Designing a minibinder against an IS200-like transposase domain

The starting design is an 85-residue minibinder that lays two helices across a mostly helical face of its target, a bacterial protein containing an IS200-like transposase domain. All structures and binding effects described here come from computation, and none has been measured in a laboratory.

Target sequence: MVTAGTWRKHPIFRVGAPLRMLHDALLVIADKHSWRLEAWAVFPNHYHFVAAAPADAGSLRPFLRELHSRTAIAINHHDHAGNRRVWHNYWDTRLTYQGAYFARLNYVHQNPVKHGVVPVANQYPWCSAAWFEGTAAPALVQTIYGFKTDRVNVRDDF

Starting design: MRRYYEIIREMLLRLREAVERQKASSGSEKPSLELQEAIYLFFYFNEGEVDPDDLERISNISKLTPDEVLEILDRSIARIERKIQ

Folding the sequences together gives this model.
Amino acid sequence: MVTAGTWRKHPIFRVGAPLRMLHDALLVIADKHSWRLEAWAVFPNHYHFVAAAPADAGSLRPFLRELHSRTAIAINHHDHAGNRRVWHNYWDTRLTYQGAYFARLNYVHQNPVKHGVVPVANQYPWCSAAWFEGTAAPALVQTIYGFKTDRVNVRDDF
Amino acid sequence: MRRYYEIIREMLLRLREAVERQKASSGSEKPSLELQEAIYLFFYFNEGEVDPDDLERISNISKLTPDEVLEILDRSIARIERKIQ
């Protein structure tokens, strides 16, 4: 599971075209680096995702470096912000057992509800919840959505 | 990489469709500010995949007619399609 935030939590990727660009960049760059996204939630000042690593020891660092570099260049050029610092750091956790994995999938799918931006997760366009409900088996959706997230210890003070 | 370029091509086609739709419905000479911003950010995010001269023109997208924007989009689609083959 990966979490990243903008410098000083500034909502640089505003609702509209900037936020859409960040969301689409995450999906496109993950695919380019063969990281299979399983859940994601993207906000103006941070994102979370769960993804499966590529089989041949793909590194998370090259993926996130490209994502952060290309999104920072585009938004800084658009905003006439010069060499503004856009991204702070990222935090990652390897998920080695199913209980932690399912809880974090649910945490990420439901994260827009946790942040109070929508009443139901599948109403947030920049979240995987609608995709997950439309592509996964209904029994798996029900199982994942039943997992408690209160023990998910991630940085989410955004 | 082939799937990466197919995704970029699909994004370009959606942008092109949006420009055509606004041109047809408004009689306006310019895309909406929201569509201009989306195209601007797309081109600068994908700067390595587009013609540098077209990137320069997109930097002043507010001064472009819808037909000029469509010309740039069509050129960019053709460039990406060559990478898929």

The binder's first helix brings R3, Y4, I7 and M11 against the target's D24, V28, D31 and K32. Its second helix sets L41 and F45 on a largely nonpolar surface around the target's M21, while E37, Y40 and Y44 meet the target's H77 and H78. Edits always refer to the binder, and each design is made from and compared with the best so far, the incumbent.

What happens with L41F, F45W and N46Q? L41 lies against the target's A17, P18, M21, I75 and H78. F45 touches the target's M21, A25, I29, R70 and T71, with a backbone hydrogen bond to R70, and N46 also hydrogen bonds to R70.

Prediction: The design binds more weakly, and the starting design remains the incumbent. F41 adds the target's A74 and W45 trades T71 for V28, but Q46 loses its hydrogen bond and the binder's Y40 no longer rests against H77. The larger rings may fit less comfortably, though the lost bond could also matter.

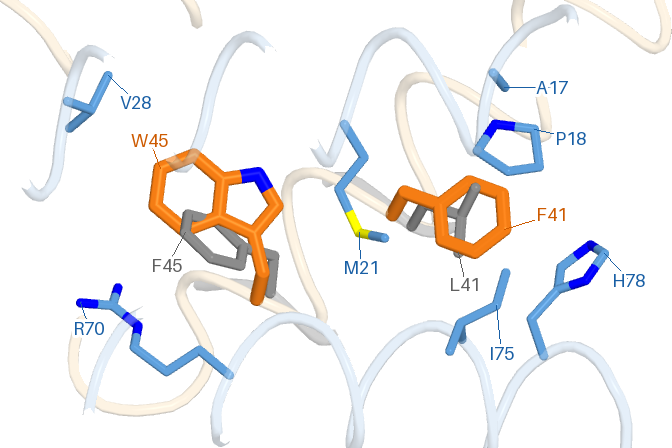
F45W and L41F near the target's M21, R70 and I75, with old side chains gray, new ones orange and target residues blue. Dashes in these pictures mark polar contacts in a single prediction; the text follows the consensus of the predictions, so the two can differ.

How do R3Y, E37D and F45H fare? R3 forms a salt bridge with the target's D31, E37 touches A17 and P18 and hydrogen bonds to H78, and F45 covers the patch around A25 and I29.

Prediction: Binding is far weaker, and the edits are dropped. The binder finds no reliable placement, so new contacts cannot be read. Removing a charge pair while putting a more polar ring on a nonpolar patch is a plausible cause.

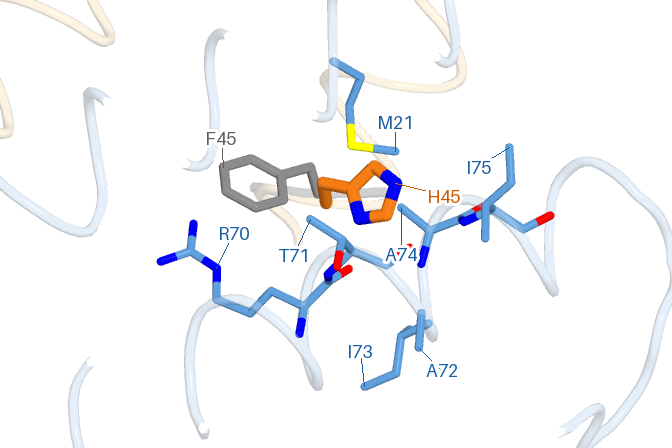
F45H laid onto the earlier design's pose, near the target's M21, R70 and T71.

What about E37N, L41W and N46E? E37 and N46 hydrogen bond to the target's H78 and R70 respectively, while L41 sits between M21 and I75.

Prediction: This design binds far more weakly and is set aside, its position on the target uncertain. Tryptophan may be too bulky for the leucine's place, although either polar edit could contribute.

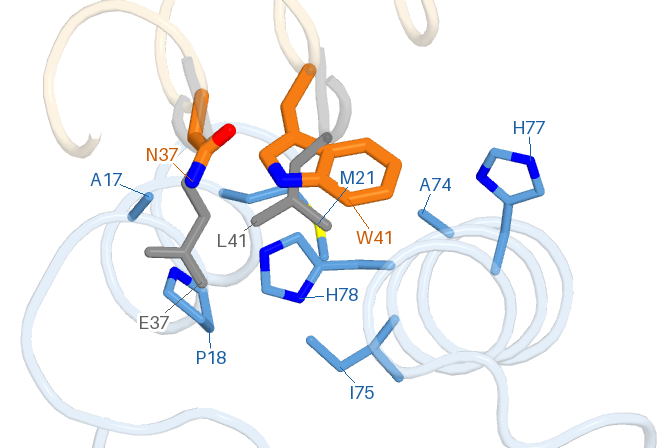
L41W and E37N with the target's A17, M21, I75 and H78.

Where do M1F, L41Q and N46R lead? M1 leans on the target's K32, L41 on the surface around M21, and N46 bonds to R70.

Prediction: They lead to much weaker binding, with no dependable arrangement of the complex, and are not kept. Glutamine brings a polar amide to nonpolar neighbours, and the new arginine may repel the target's R70.

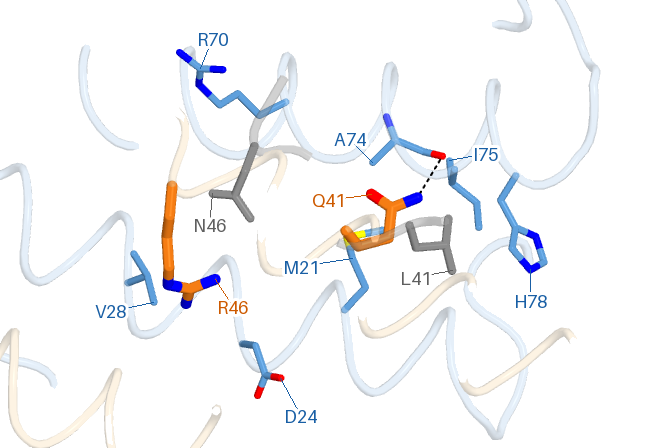
L41Q and N46R with the target's M21, R70 and I75.

What is the effect of L41V, F45N and N46Y? L41 and F45 share the target's M21, and F45 and N46 both bond to its R70.

Prediction: The binder holds far more weakly and has no convincing position, so the incumbent stays. Valine is shorter than leucine and asparagine is small and polar, so together they probably leave the nonpolar surface poorly covered.

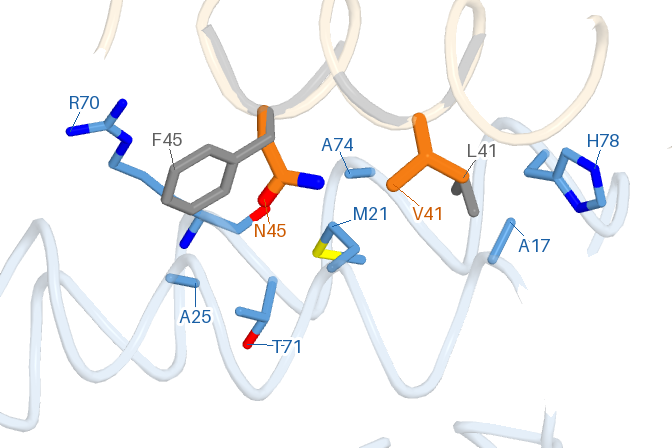
F45N and L41V laid onto the earlier design's pose, near the target's M21, A25 and T71.

How does a design with Y4L, E37K and A38L compare? Y4 touches the target's V28 and K32 and hydrogen bonds to R70. E37 bonds to H78, and A38 only grazes A17.

Prediction: It binds far more weakly and is discarded. With no trustworthy structure to inspect, the loss of the aromatic ring, the charge reversal and the added bulk all remain possible causes.

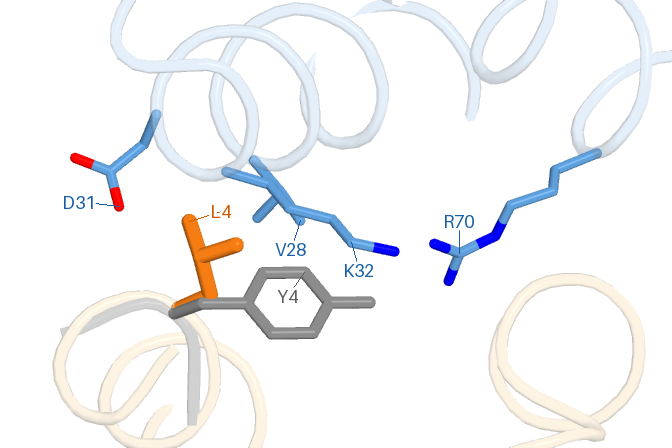
Y4L laid onto the earlier design's pose, near the target's V28, K32 and R70.

What follows from S25R, A38Q and Y44W? The binder's S25 makes no lasting contact with the target, A38 brushes A17, and Y44 lies against A74 and H77.

Prediction: The design binds more tightly and becomes the incumbent, carrying all three edits forward. Q38 reaches the target's A17 and R20, W44 keeps the tyrosine's partners, and R25 stays clear of the interface. The binder's Y40 shifts its hydrogen bond to the backbone of H77, L41 gains A74, and F45 loses M21. A longer side chain and a broader ring may cover more of the target, but neither is tested alone.

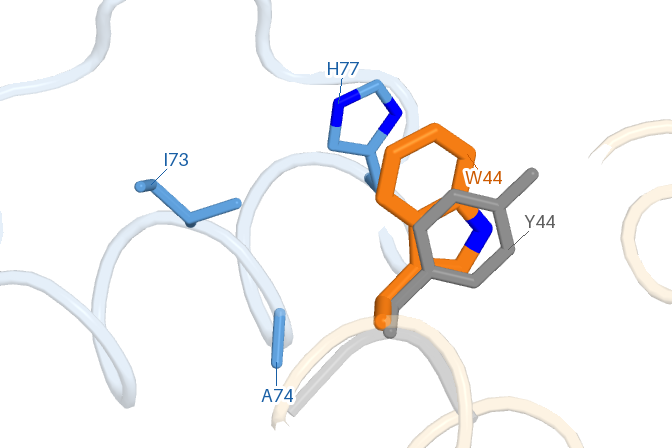
Y44W beside the target's I73, A74 and H77.

What do I8T, E37I and L41F do? I8 has no persistent target contact, E37 hydrogen bonds to the target's H78, and L41 now touches A17, P18, M21, A74, I75 and H78.

Prediction: Binding becomes far weaker, no clear docking position emerges, and the incumbent is unchanged. A ring at 41 beside a branched residue at 37 may crowd the interface, and threonine at 8 could unsettle the binder's own fold.

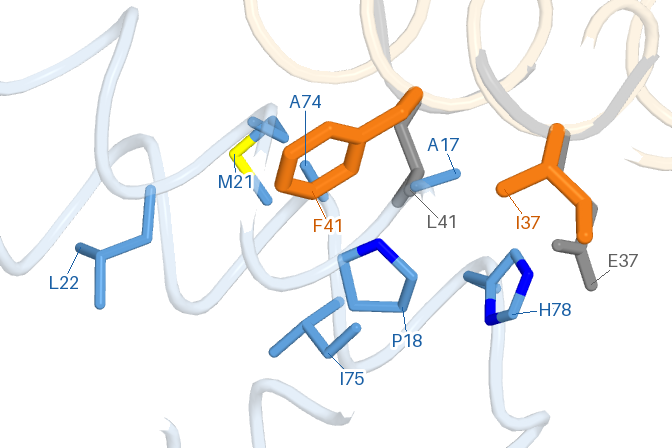
L41F and E37I laid onto the earlier design's pose, near the target's A17, M21 and H78.

How about E34G, F45Y and E47Q? E34 skims the target's A17 and R20, and E47 skims I73. F45 rests on A25, I29, R70 and T71.

Prediction: The design binds about as tightly as the incumbent, which stays. Y45 touches the target's M21 and A25 and preserves the backbone bond to R70, while G34 and Q47 remain marginal. Position 45 appears to tolerate a hydroxyl when the six-membered ring is retained.

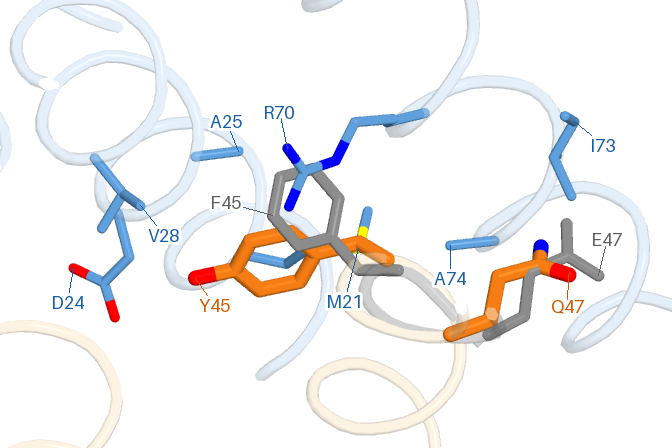
F45Y and E47Q with the target's M21, A25, R70 and I73.

What results from E34R, L41H and F45D? E34 is lightly in contact with the target's A17 and R20, while L41 and F45 cover the surface from P18 across to I29.

Prediction: Far weaker binding results, without a credible complex, and the edits are left behind. Burying a polar ring and a carboxylate would cost them their water, probably with little compensation from this surface.

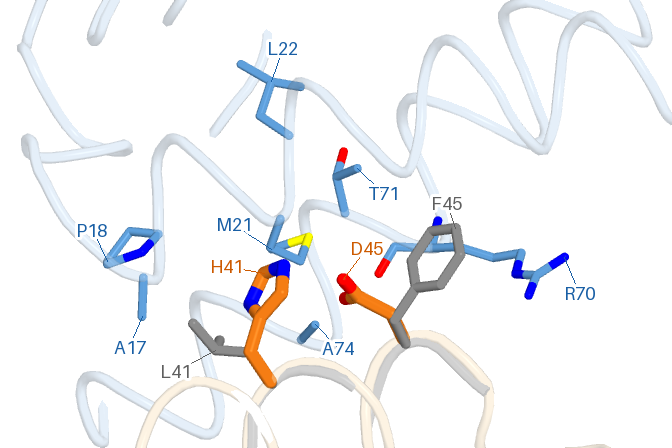
L41H and F45D laid onto the earlier design's pose, near the target's M21, R70 and A74.

And R3E, F45K and E47D? R3 pairs with the target's D31, F45 lies on the patch around I29 and R70, and E47 just reaches I73.

Prediction: This design also binds far more weakly, cannot be placed with confidence and is dropped. Like charges may be responsible, since E3 would face the target's D31 and K45 would approach its R70.

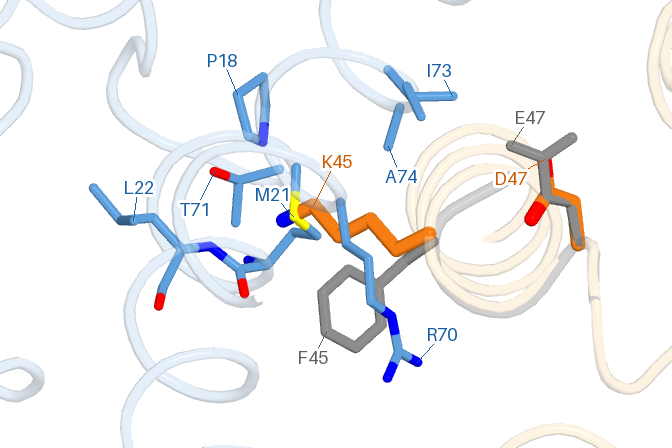
F45K and E47D laid onto the earlier design's pose, near the target's R70, T71 and I73.

What changes with E37F, W44A and E47R? E37 bonds to the target's H78, W44 covers A74 and H77, and E47 grazes I73.

Prediction: The design binds much more weakly and is not retained. The binder shifts, with F37 against the target's H78 and A44 and R47 making only faint contact. The binder's Y4 and Y40 lose their hydrogen bonds, and L41 loses A74. Removing the large ring at 44 probably takes away a support, and bulk at 37 may add to the displacement.

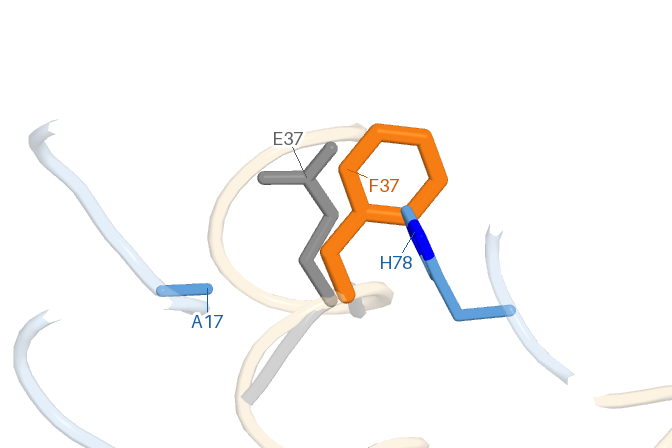
E37F beside the target's A17 and H78.

How do E37G, N46F and E47R turn out? E37 and N46 hydrogen bond to the target's H78 and R70 respectively, and E47 is at the fringe of I73.

Prediction: Binding is tighter, and this becomes the incumbent with all three edits. Both hydrogen bonds go, but F46 meets the target's V28 and R47 settles against I73. The binder's E34 now touches G16 and A17 and bonds to the backbone of A17. Glycine at 37 may let the helix approach more closely while F46 adds nonpolar contact, though their shares cannot be separated.

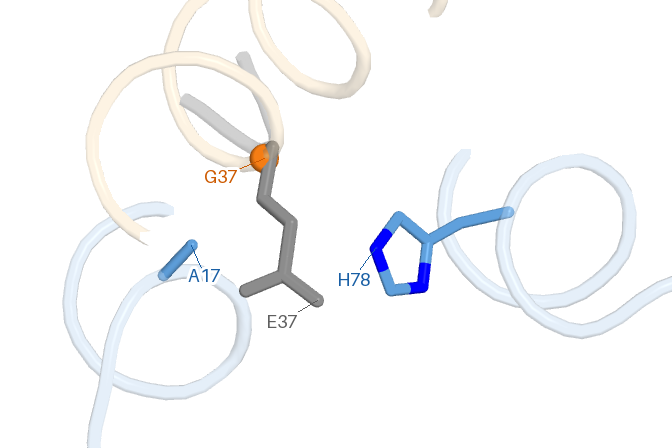
E37G beside the target's A17 and H78.

What comes of Y4F, Y40H and R47S? Y4 touches the target's V28 and K32 and bonds to R70. Y40 touches H77 and H78 and bonds to the backbone of H77, and R47 rests on I73.

Prediction: Binding is essentially unchanged, so the incumbent stands. F4 keeps V28 and K32 but loses the hydrogen bond, H40 bonds to H78, and S47 leaves the interface. The binder's I7 and M11 gain contact with V28, and its E49 forms a salt bridge with R70, which may offset the losses.

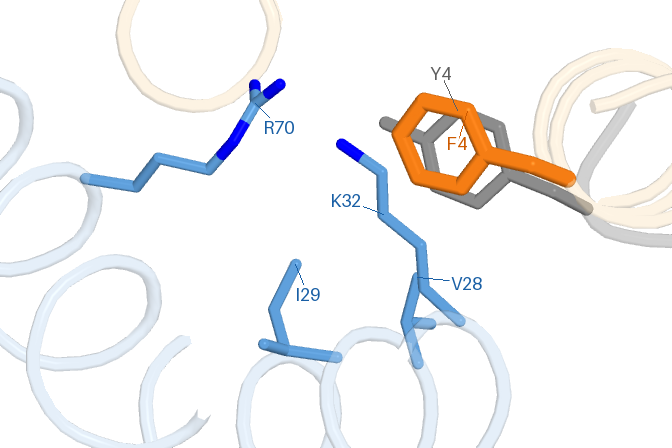
Y4F with the target's V28, K32 and R70.

What happens with R3E, I7T and L41F? R3 and I7 both touch the target's D31, R3 through a salt bridge, and L41 sits among M21, A74 and I75.

Prediction: The design binds far more weakly, with no well-defined placement, and is discarded. Repulsion between E3 and the target's D31 is a likely contributor, perhaps compounded by a poorer fit at 41.

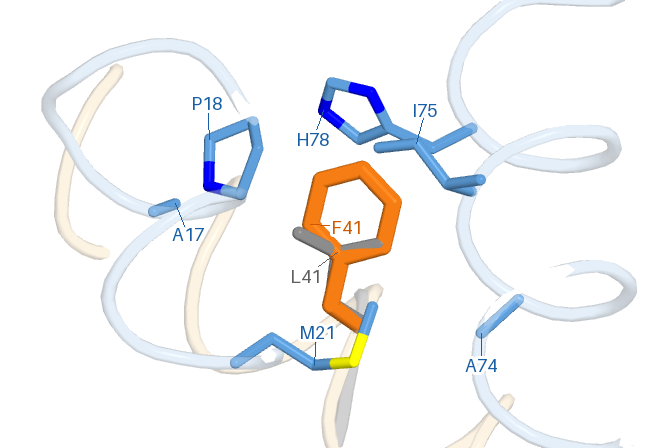
L41F laid onto the earlier design's pose, near the target's M21, A74 and I75.

The best design overall carries S25R, E37G, A38Q, Y44W, N46F and E47R. It is predicted to bind far more tightly than the starting design, and its interface is modelled with confidence.

Final design: MRRYYEIIREMLLRLREAVERQKARSGSEKPSLELQGQIYLFFWFFRGEVDPDDLERISNISKLTPDEVLEILDRSIARIERKIQ

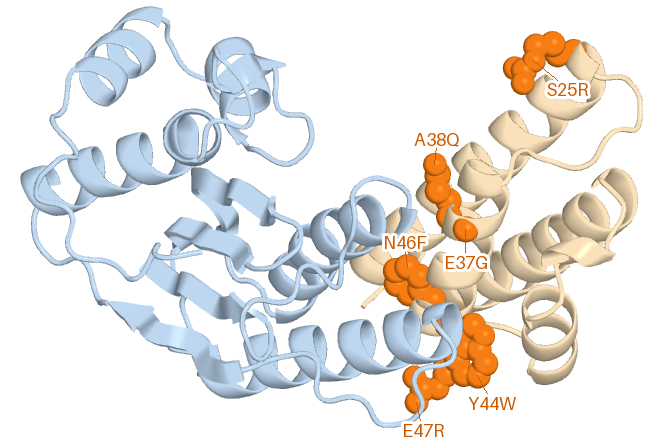
The whole final complex, with the target pale blue, the binder pale orange and side chains that differ from the start as orange spheres.

Because edits always came in groups, the lessons for single positions are inferences. The predictions favor a nonpolar centre on the binder's second helix, with leucine at 41 against the target's M21 and I75, phenylalanine or tyrosine at 45 near A25 and R70, and a large aromatic at 44 over A74 and H77. Every design that replaced L41, or put a polar residue other than tyrosine at 45, is predicted to bind more weakly.

Around that centre, the predictions favor glycine at 37, glutamine at 38 reaching the target's A17 and R20, and phenylalanine at 46 on V28. Positions 40 and 47 appear more forgiving. On the first helix, they favor arginine at 3 opposite the target's D31 and an aromatic ring at 4 against V28 and K32. They argue against like charges facing D31 or R70, polar groups buried in the centre, and extra bulk at 37 or 41.